# Mutational analysis of a nanobody designed against a DUF2283 protein

The target was a DUF2283 domain-containing protein from a Verrucomicrobiota bacterium, and the sequence used may represent one domain of it. The site spanned several strands and adjoining loops, where acidic side chains lay among hydrophobic and aromatic ones. All structures and binding effects described here were computed, and confirming them would require experiments.

Target sequence: MKITYDPEVDAAYIYLTEQRGEVTTVKANENVFLDYGAADELVGIEILDASQVLGFDRAHPRITIDKALAVCAA

Starting nanobody (VHH) sequence: QVQLVEYGGGSVQAGGYLRLSCVASGSVSSIFYTGWYRQAPGKERELVASILRTGRTVYADSVKGRFTISRDNAKNTVYLQMNSLKPEDTAVYYCAAKLLDNFDIYYWGQGTQVTVSS

Co-folded model of the target and the binder:
Amino acid sequence: MKITYDPEVDAAYIYLTEQRGEVTTVKANENVFLDYGAADELVGIEILDASQVLGFDRAHPRITIDKALAVCAA
Amino acid sequence: QVQLVEYGGGSVQAGGYLRLSCVASGSVSSIFYTGWYRQAPGKERELVASILRTGRTVYADSVKGRFTISRDNAKNTVYLQMNSLKPEDTAVYYCAAKLLDNFDIYYWGQGTQVTVSS
């Protein structure tokens, strides 16, 4: 999983897979868009107004993974 | 993977208007956003306006209410309508795109000069 943030447009993208084929985009709400791959698997999530939606400082983006479940190393 | 070509730059008096066009070709379906940036002499390049693939727009505070970004998906073209131009808007204007599959890289056009005289 890769998370990118662009502070110039305040948008984040969460890559759930390494590969990027053609996708179908579904609007979940005004700030959240879901990308599905050819097998209907979720491959990405776009978040608009990301600092507001995710609750971080736009100048200091931060993500915490709390109580790390057993993390499977790739 | 994308090529960008700007059109519409020129000289205009203060209070005037210009419309810039950015025509994209290549891997246009991968574009995350297309934006207009400008660079005045001796200054850093700054974002002016952008339009995300979702249609959301972002504007620099200095241009809000005066500039409008829009997109024609059928023509793969992004427009910047610049109204109420000021001498401070004088700069080279660049079209730029960021792609989802190359998030660390901007693709740039060659730039177009906008000159606003008093």

Residues were numbered sequentially along each chain, without an antibody numbering scheme. The nanobody initially contacted the target through all three complementarity-determining regions (CDRs) and the framework residues Tyr37 and Leu47. Every mutation was made in the nanobody, and each mutant was compared with the parent sequence, meaning the best design up to that point.

## 1. Position 103

With serine in place of Phe103 in CDR3, the nanobody was predicted to bind worse. The phenylalanine had rested against target Thr4 and Asp6, whereas the mutant could not be placed reliably. Serine was probably too small and polar to cover that surface.

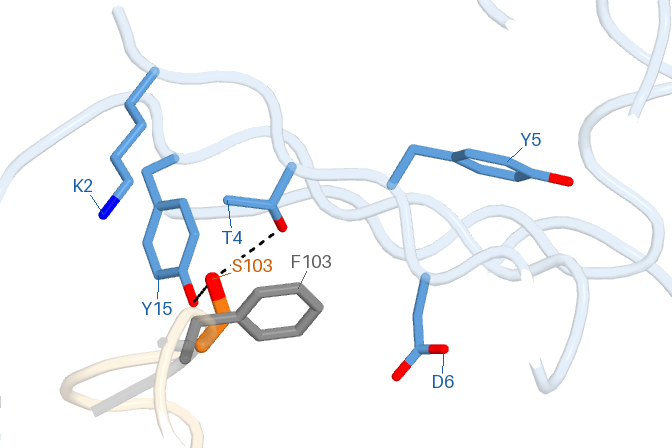
Serine in place of Phe103 near target Thr4 and Asp6, with the old side chain in gray, the new one in orange and target residues in blue. Throughout, dashed lines are the polar contacts of just the one model drawn; the text follows the consensus of the predictions, so the two can differ.

## 2. Position 100

Tryptophan in place of Leu100 in CDR3 gave a mutant predicted to bind worse. Leucine had lain against target Tyr13 and made a backbone hydrogen bond with target Tyr15. No dependable binding mode emerged for tryptophan, whose fused rings may have been too bulky here.

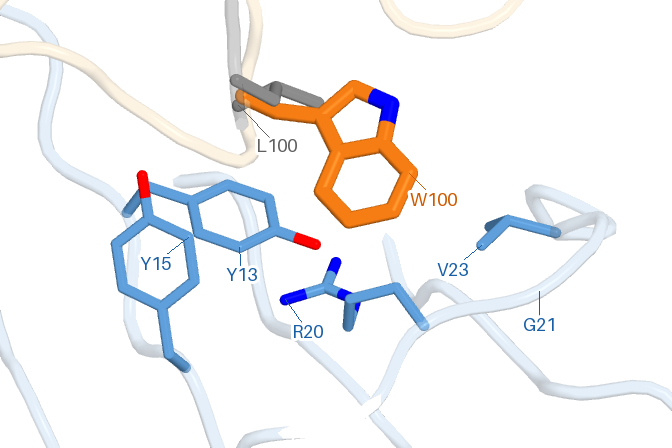
Tryptophan in place of Leu100, near target Tyr13 and Tyr15.

## 3. Position 32

The mutant with tyrosine in place of Phe32 in CDR1 was predicted to bind worse. Phenylalanine had contacted target Ala11 and Glu46, but the mutant's orientation was uncertain. The added hydroxyl may have lacked room or been costly to bury.

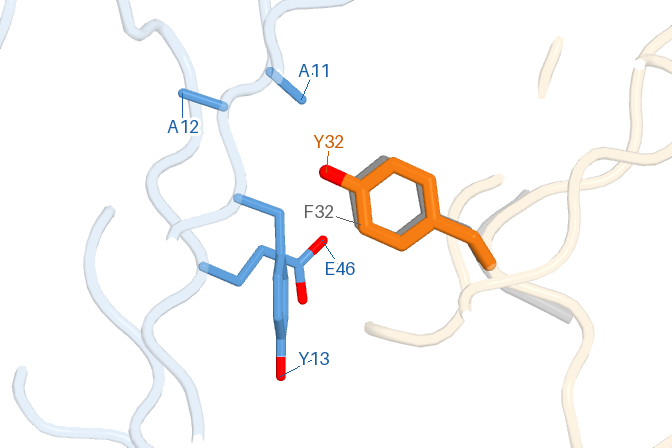
Tyrosine in place of Phe32, near target Ala11 and Glu46.

## 4. Positions 32 and 106

Serine in place of Phe32, together with isoleucine in place of Tyr106 in CDR3, was predicted to make binding worse. The mutations removed the ring beside target Ala11 and Glu46 and the hydroxyl that hydrogen-bonded to target Glu8. No reliable complex resulted, and their effects could not be separated.

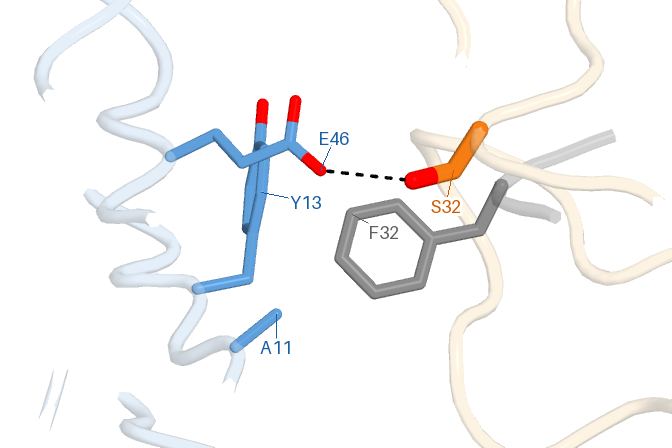
Serine in place of Phe32, near target Ala11, Tyr13 and Glu46.

## 5. Positions 56 and 103

A mutant carrying lysine in place of Arg56 in CDR2 and tyrosine in place of Phe103 was predicted to bind worse. Arg56 had formed a salt bridge with target Asp49, touched Leu48 and hydrogen-bonded to the Glu30 backbone. Lysine kept the charge but offered fewer hydrogen-bond donors, while tyrosine made position 103 more polar. Either could have contributed, as the mutant's contacts were unresolved.

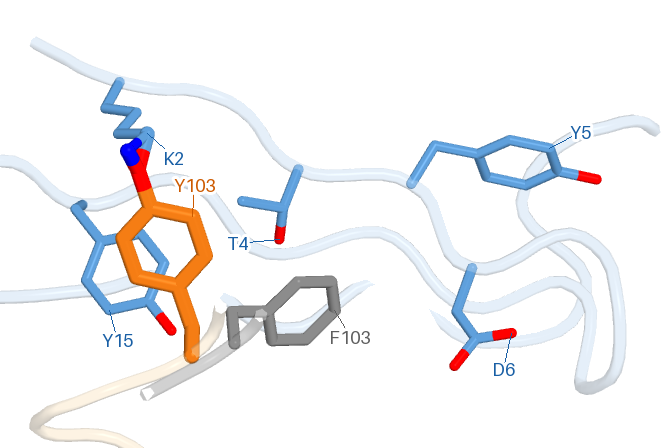
Tyrosine in place of Phe103, near target Thr4 and Asp6.

## 6. Positions 32 and 56

With glycine in place of Phe32 and histidine in place of Arg56, predicted binding was worse. Glycine left no side chain to meet target Ala11, and the shorter, mostly neutral histidine was probably a poor partner for target Asp49. The model settled on no clear arrangement, and neither mutation could be singled out.

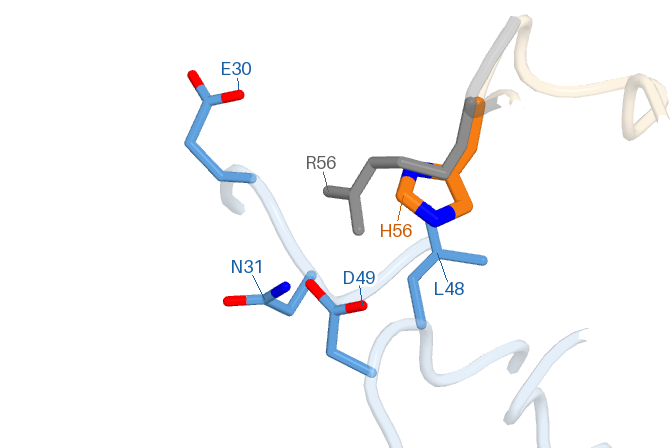
Histidine in place of Arg56, near target Glu30, Leu48 and Asp49.

## 7. Positions 53 and 103

Histidine in place of both Arg53 in CDR2 and Phe103 produced a mutant predicted to bind far worse. Arg53 had formed salt bridges with target Asp35 and Glu46 and a hydrogen bond with Thr25. Losing that charge while making position 103 more polar plausibly explained the result, although the complex was too uncertain to inspect.

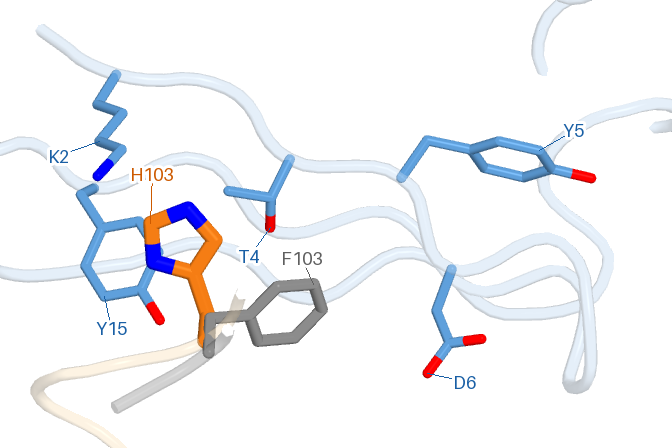
Histidine in place of Phe103, near target Thr4 and Asp6.

## 8. Positions 100 and 103

The mutant with phenylalanine in place of Leu100 and methionine in place of Phe103 was predicted to bind far better. Phe100 kept the contact with target Tyr13 and the backbone hydrogen bond to Tyr15, and also reached Arg20. Met103 retained target Thr4 and exchanged Asp6 for Tyr15. Elsewhere, nanobody Arg56 gained a hydrogen bond to target Asn31, while nanobody Arg53 came close to the like charge of target Arg20.

A flat ring and a flexible nonpolar chain may have fitted this tyrosine-rich surface more closely, but neither was tested alone. Both mutations were carried forward in the new parent sequence.

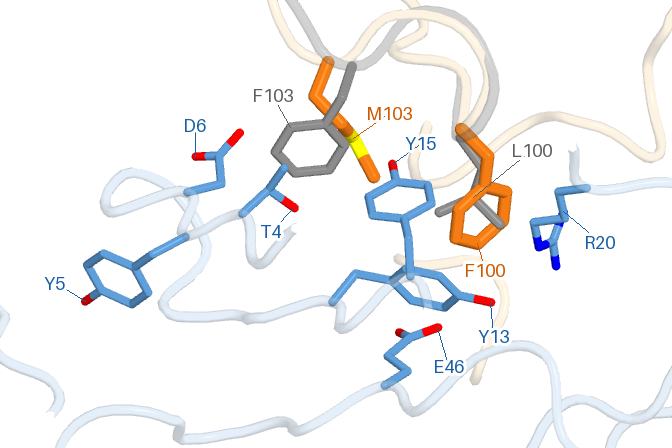
Phenylalanine in place of Leu100 and methionine in place of Phe103, near target Thr4, Tyr13, Tyr15 and Arg20.

## 9. Position 53

On its own, histidine in place of Arg53 was predicted to make binding worse. Histidine touched and hydrogen-bonded to target Glu46, but the salt bridges with Asp35 and Glu46 and the hydrogen bond to Thr25 disappeared. Nanobody Phe32 also lost target Glu46, while nanobody Leu52 and Met103 gained target Leu48 and Tyr13, respectively. Arginine's reach into the acidic patch apparently outweighed any repulsion from target Arg20.

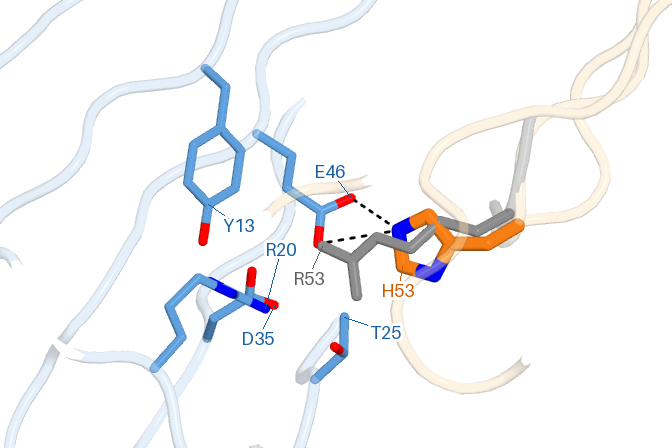
Histidine in place of Arg53, near target Arg20, Thr25, Asp35 and Glu46.

## 10. Position 100

With valine in place of Phe100, the nanobody was predicted to bind far worse. The ring had spanned target Tyr13 and Arg20, and without it no trustworthy complex was obtained. Valine was probably too short, which, with the tryptophan result, suggested a preference for intermediate size.

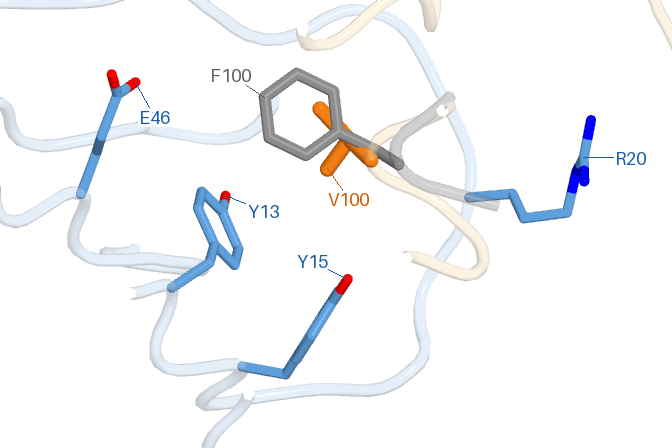
Valine in place of Phe100, near target Tyr13, Tyr15 and Arg20.

## 11. Position 106

Glutamate in place of Tyr106 gave a mutant predicted to bind far worse. Tyrosine had hydrogen-bonded to target Glu8, whereas a carboxylate would be expected to repel it. This remained an inference because the mutant had no well-defined orientation.

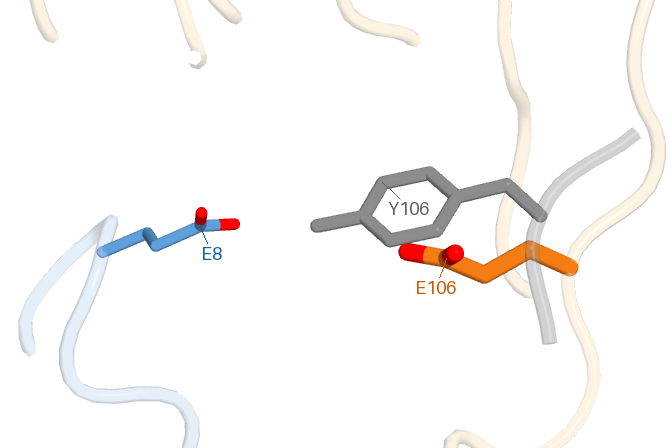
Glutamate in place of Tyr106, near target Glu8.

## 12. Positions 53 and 56

Predicted binding was far worse with serine in place of Arg53 and proline in place of Arg56. These mutations removed the CDR2 charges that had paired with target Asp35, Glu46 and Asp49, and proline may also have distorted the loop. The mutant could not be positioned with confidence.

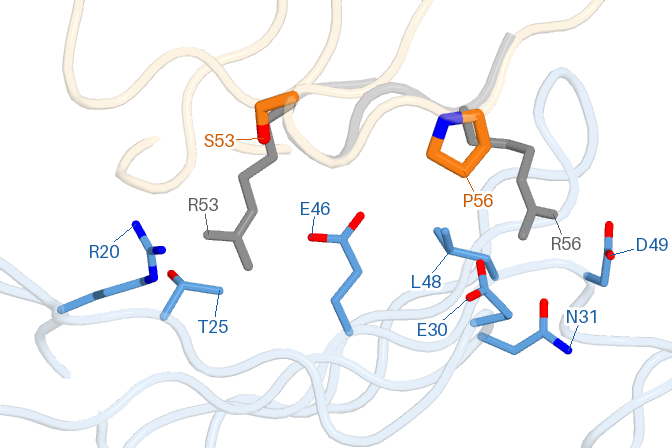
Serine in place of Arg53 and proline in place of Arg56, overlaid on the parent's pose near target Thr25, Glu30, Glu46 and Asp49.

## 13. Positions 29 and 58

A mutant with leucine in place of Ser29 in CDR1 and glycine in place of Val58 in CDR2 was predicted to bind far worse. Ser29 had made no persistent target contact, while Val58 had leaned on target Val9. Loss of that hydrophobic contact or added backbone flexibility may have mattered, but the binding mode was unclear and an effect of leucine could not be excluded.

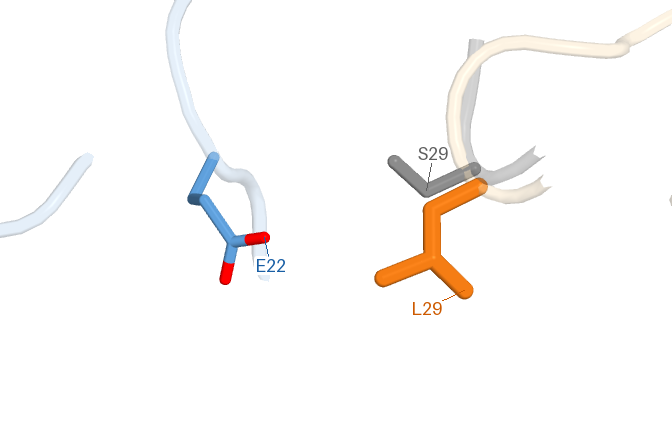
Leucine in place of Ser29, overlaid on the parent's pose near target Glu22.

## 14. Positions 50 and 56

Aspartate in place of Ser50 in CDR2, combined with lysine in place of Arg56, was predicted to make binding far worse. Ser50 had only grazed target Val9, so aspartate probably put a charge beside a nonpolar group on an acidic loop. Lysine may also have failed to reproduce arginine's hydrogen bonds to target Glu30 and Asn31. No credible complex was available to distinguish these explanations.

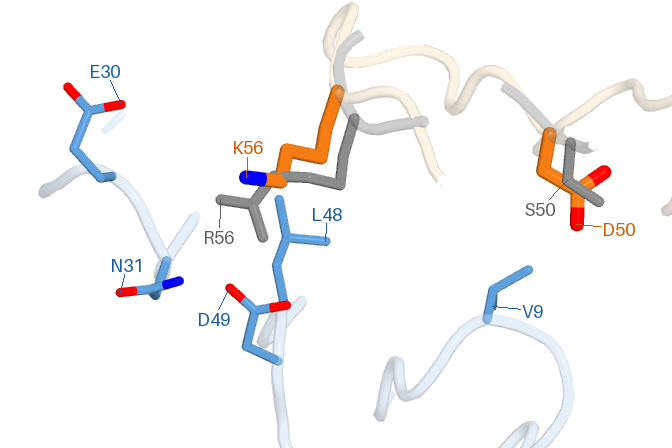
Lysine in place of Arg56 and aspartate in place of Ser50, near target Val9, Glu30, Asn31 and Asp49.

## 15. Positions 33 and 106

With glycine in place of Tyr33 in CDR1 and proline in place of Tyr106, the nanobody was predicted to bind about as well as before. Tyr33 had hydrogen-bonded to target Asp6 and touched Val9, and Tyr106 had hydrogen-bonded to target Glu8. Neither replacement kept a lasting contact, and nanobody Met103 lost target Tyr15. Nanobody Lys98, however, gained a salt bridge with target Glu8, which may have compensated. The parent sequence was retained.

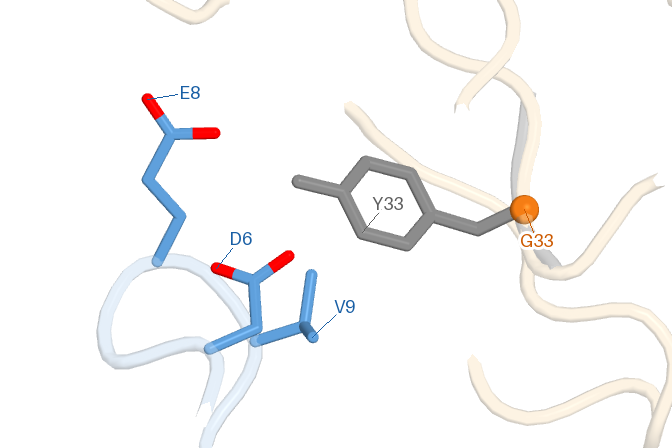
Glycine in place of Tyr33, near target Asp6, Glu8 and Val9.

## 16. Position 52

The mutant with histidine in place of Leu52 in CDR2 was predicted to bind far worse. Histidine abandoned leucine's contact with target Val9, instead touching Leu48 and hydrogen-bonding to Glu46. Nanobody Tyr33 no longer lay against target Asp6, and nanobody Arg56 lost target Asn31, although nanobody Phe100 and Tyr106 gained target Val23 and Asp6, respectively. Nonpolar contact with Val9 may have been important, but the contacts did not fully explain so large an effect.

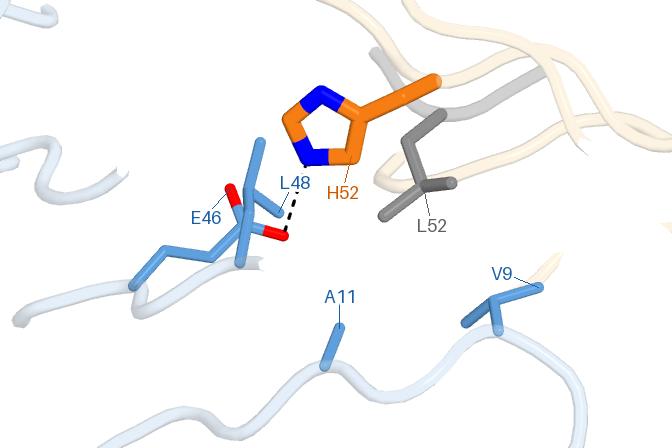
Histidine in place of Leu52, near target Val9, Glu46 and Leu48.

## 17. Positions 100 and 106

Tyrosine in place of Phe100 and arginine in place of Tyr106 yielded a mutant predicted to bind better. Tyr100 preserved the contacts with target Tyr13, Tyr15 and Arg20 and added a hydrogen bond to Glu46. Arg106 turned the hydrogen bond with target Glu8 into a salt bridge. Both suited the acidic surroundings, although their contributions were not isolated, and both entered the parent sequence.

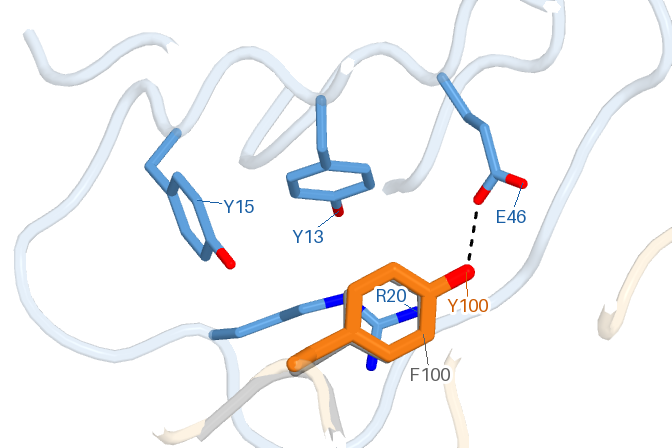
Tyrosine in place of Phe100, near target Tyr13, Tyr15, Arg20 and Glu46.

## 18. Position 33

With arginine in place of Tyr33, the nanobody was predicted to bind better. By this stage the tyrosine hydrogen-bonded to target Asp6 and Glu8. Arginine formed salt bridges with both and kept the contact with Val9, while nanobody Phe32 gained contact with target Asp6. A long, positively charged side chain seemed to complement this acidic region more fully, and the mutant became the parent sequence.

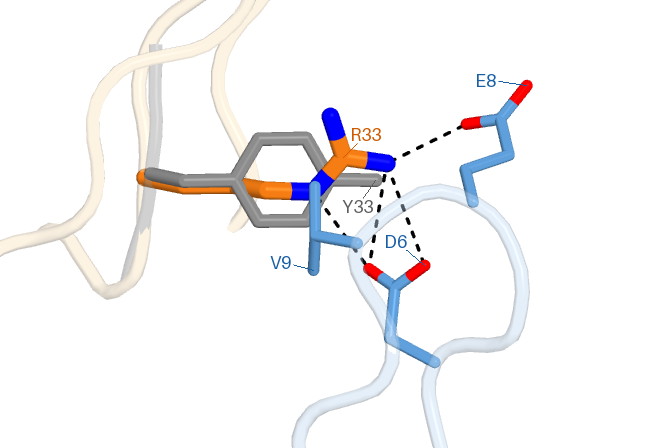
Arginine in place of Tyr33, near target Asp6, Glu8 and Val9.

## 19. Position 98

Serine in place of Lys98 in CDR3 was predicted to make binding far worse. The salt bridge with target Asp6 vanished, and serine found no stable partner. Nanobody Thr54 and Met103 also lost target Leu48 and Thr4, respectively, suggesting that the lysine helped seat the wider interface. The mutation was not kept.

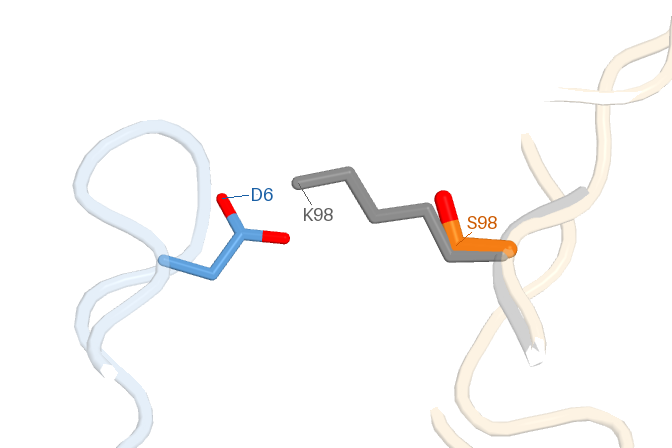
Serine in place of Lys98, near target Asp6.

## Final design and preferences of the target

The best design was mutant 18, which carried Arg33, Tyr100, Met103 and Arg106. It was predicted to bind far better than the starting nanobody, with a confidently modelled interface.

Final nanobody sequence: QVQLVEYGGGSVQAGGYLRLSCVASGSVSSIFRTGWYRQAPGKERELVASILRTGRTVYADSVKGRFTISRDNAKNTVYLQMNSLKPEDTAVYYCAAKLYDNMDIRYWGQGTQVTVSS

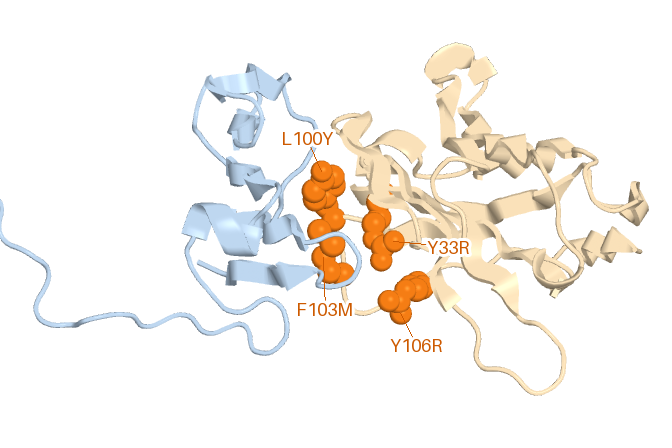
The whole final complex, with the target in pale blue, the nanobody in pale orange and side chains that differ from the start as orange spheres.

The predictions favored long, positively charged side chains facing the target's acidic groups. Nanobody Arg33, Lys98 and Arg106 engaged target Asp6 and Glu8, nanobody Arg53 met target Asp35 and Glu46, and nanobody Arg56 met target Asp49. Every mutant that replaced Arg56 was predicted to bind worse, although each carried another mutation.

They also favored closely fitted nonpolar contacts: nanobody Phe32 against target Ala11, nanobody Leu52 and Val58 against target Val9, and nanobody Met103 against target Thr4. At position 100, the best designs had a single aromatic ring across target Tyr13 and Arg20, with tyrosine also reaching Glu46.

The predictions argued against negative charge near target Glu8, loss of the positive charge at nanobody position 53 or 98, and tryptophan or valine at position 100. They also disfavored the more polar replacements tried at positions 32, 52 and 103.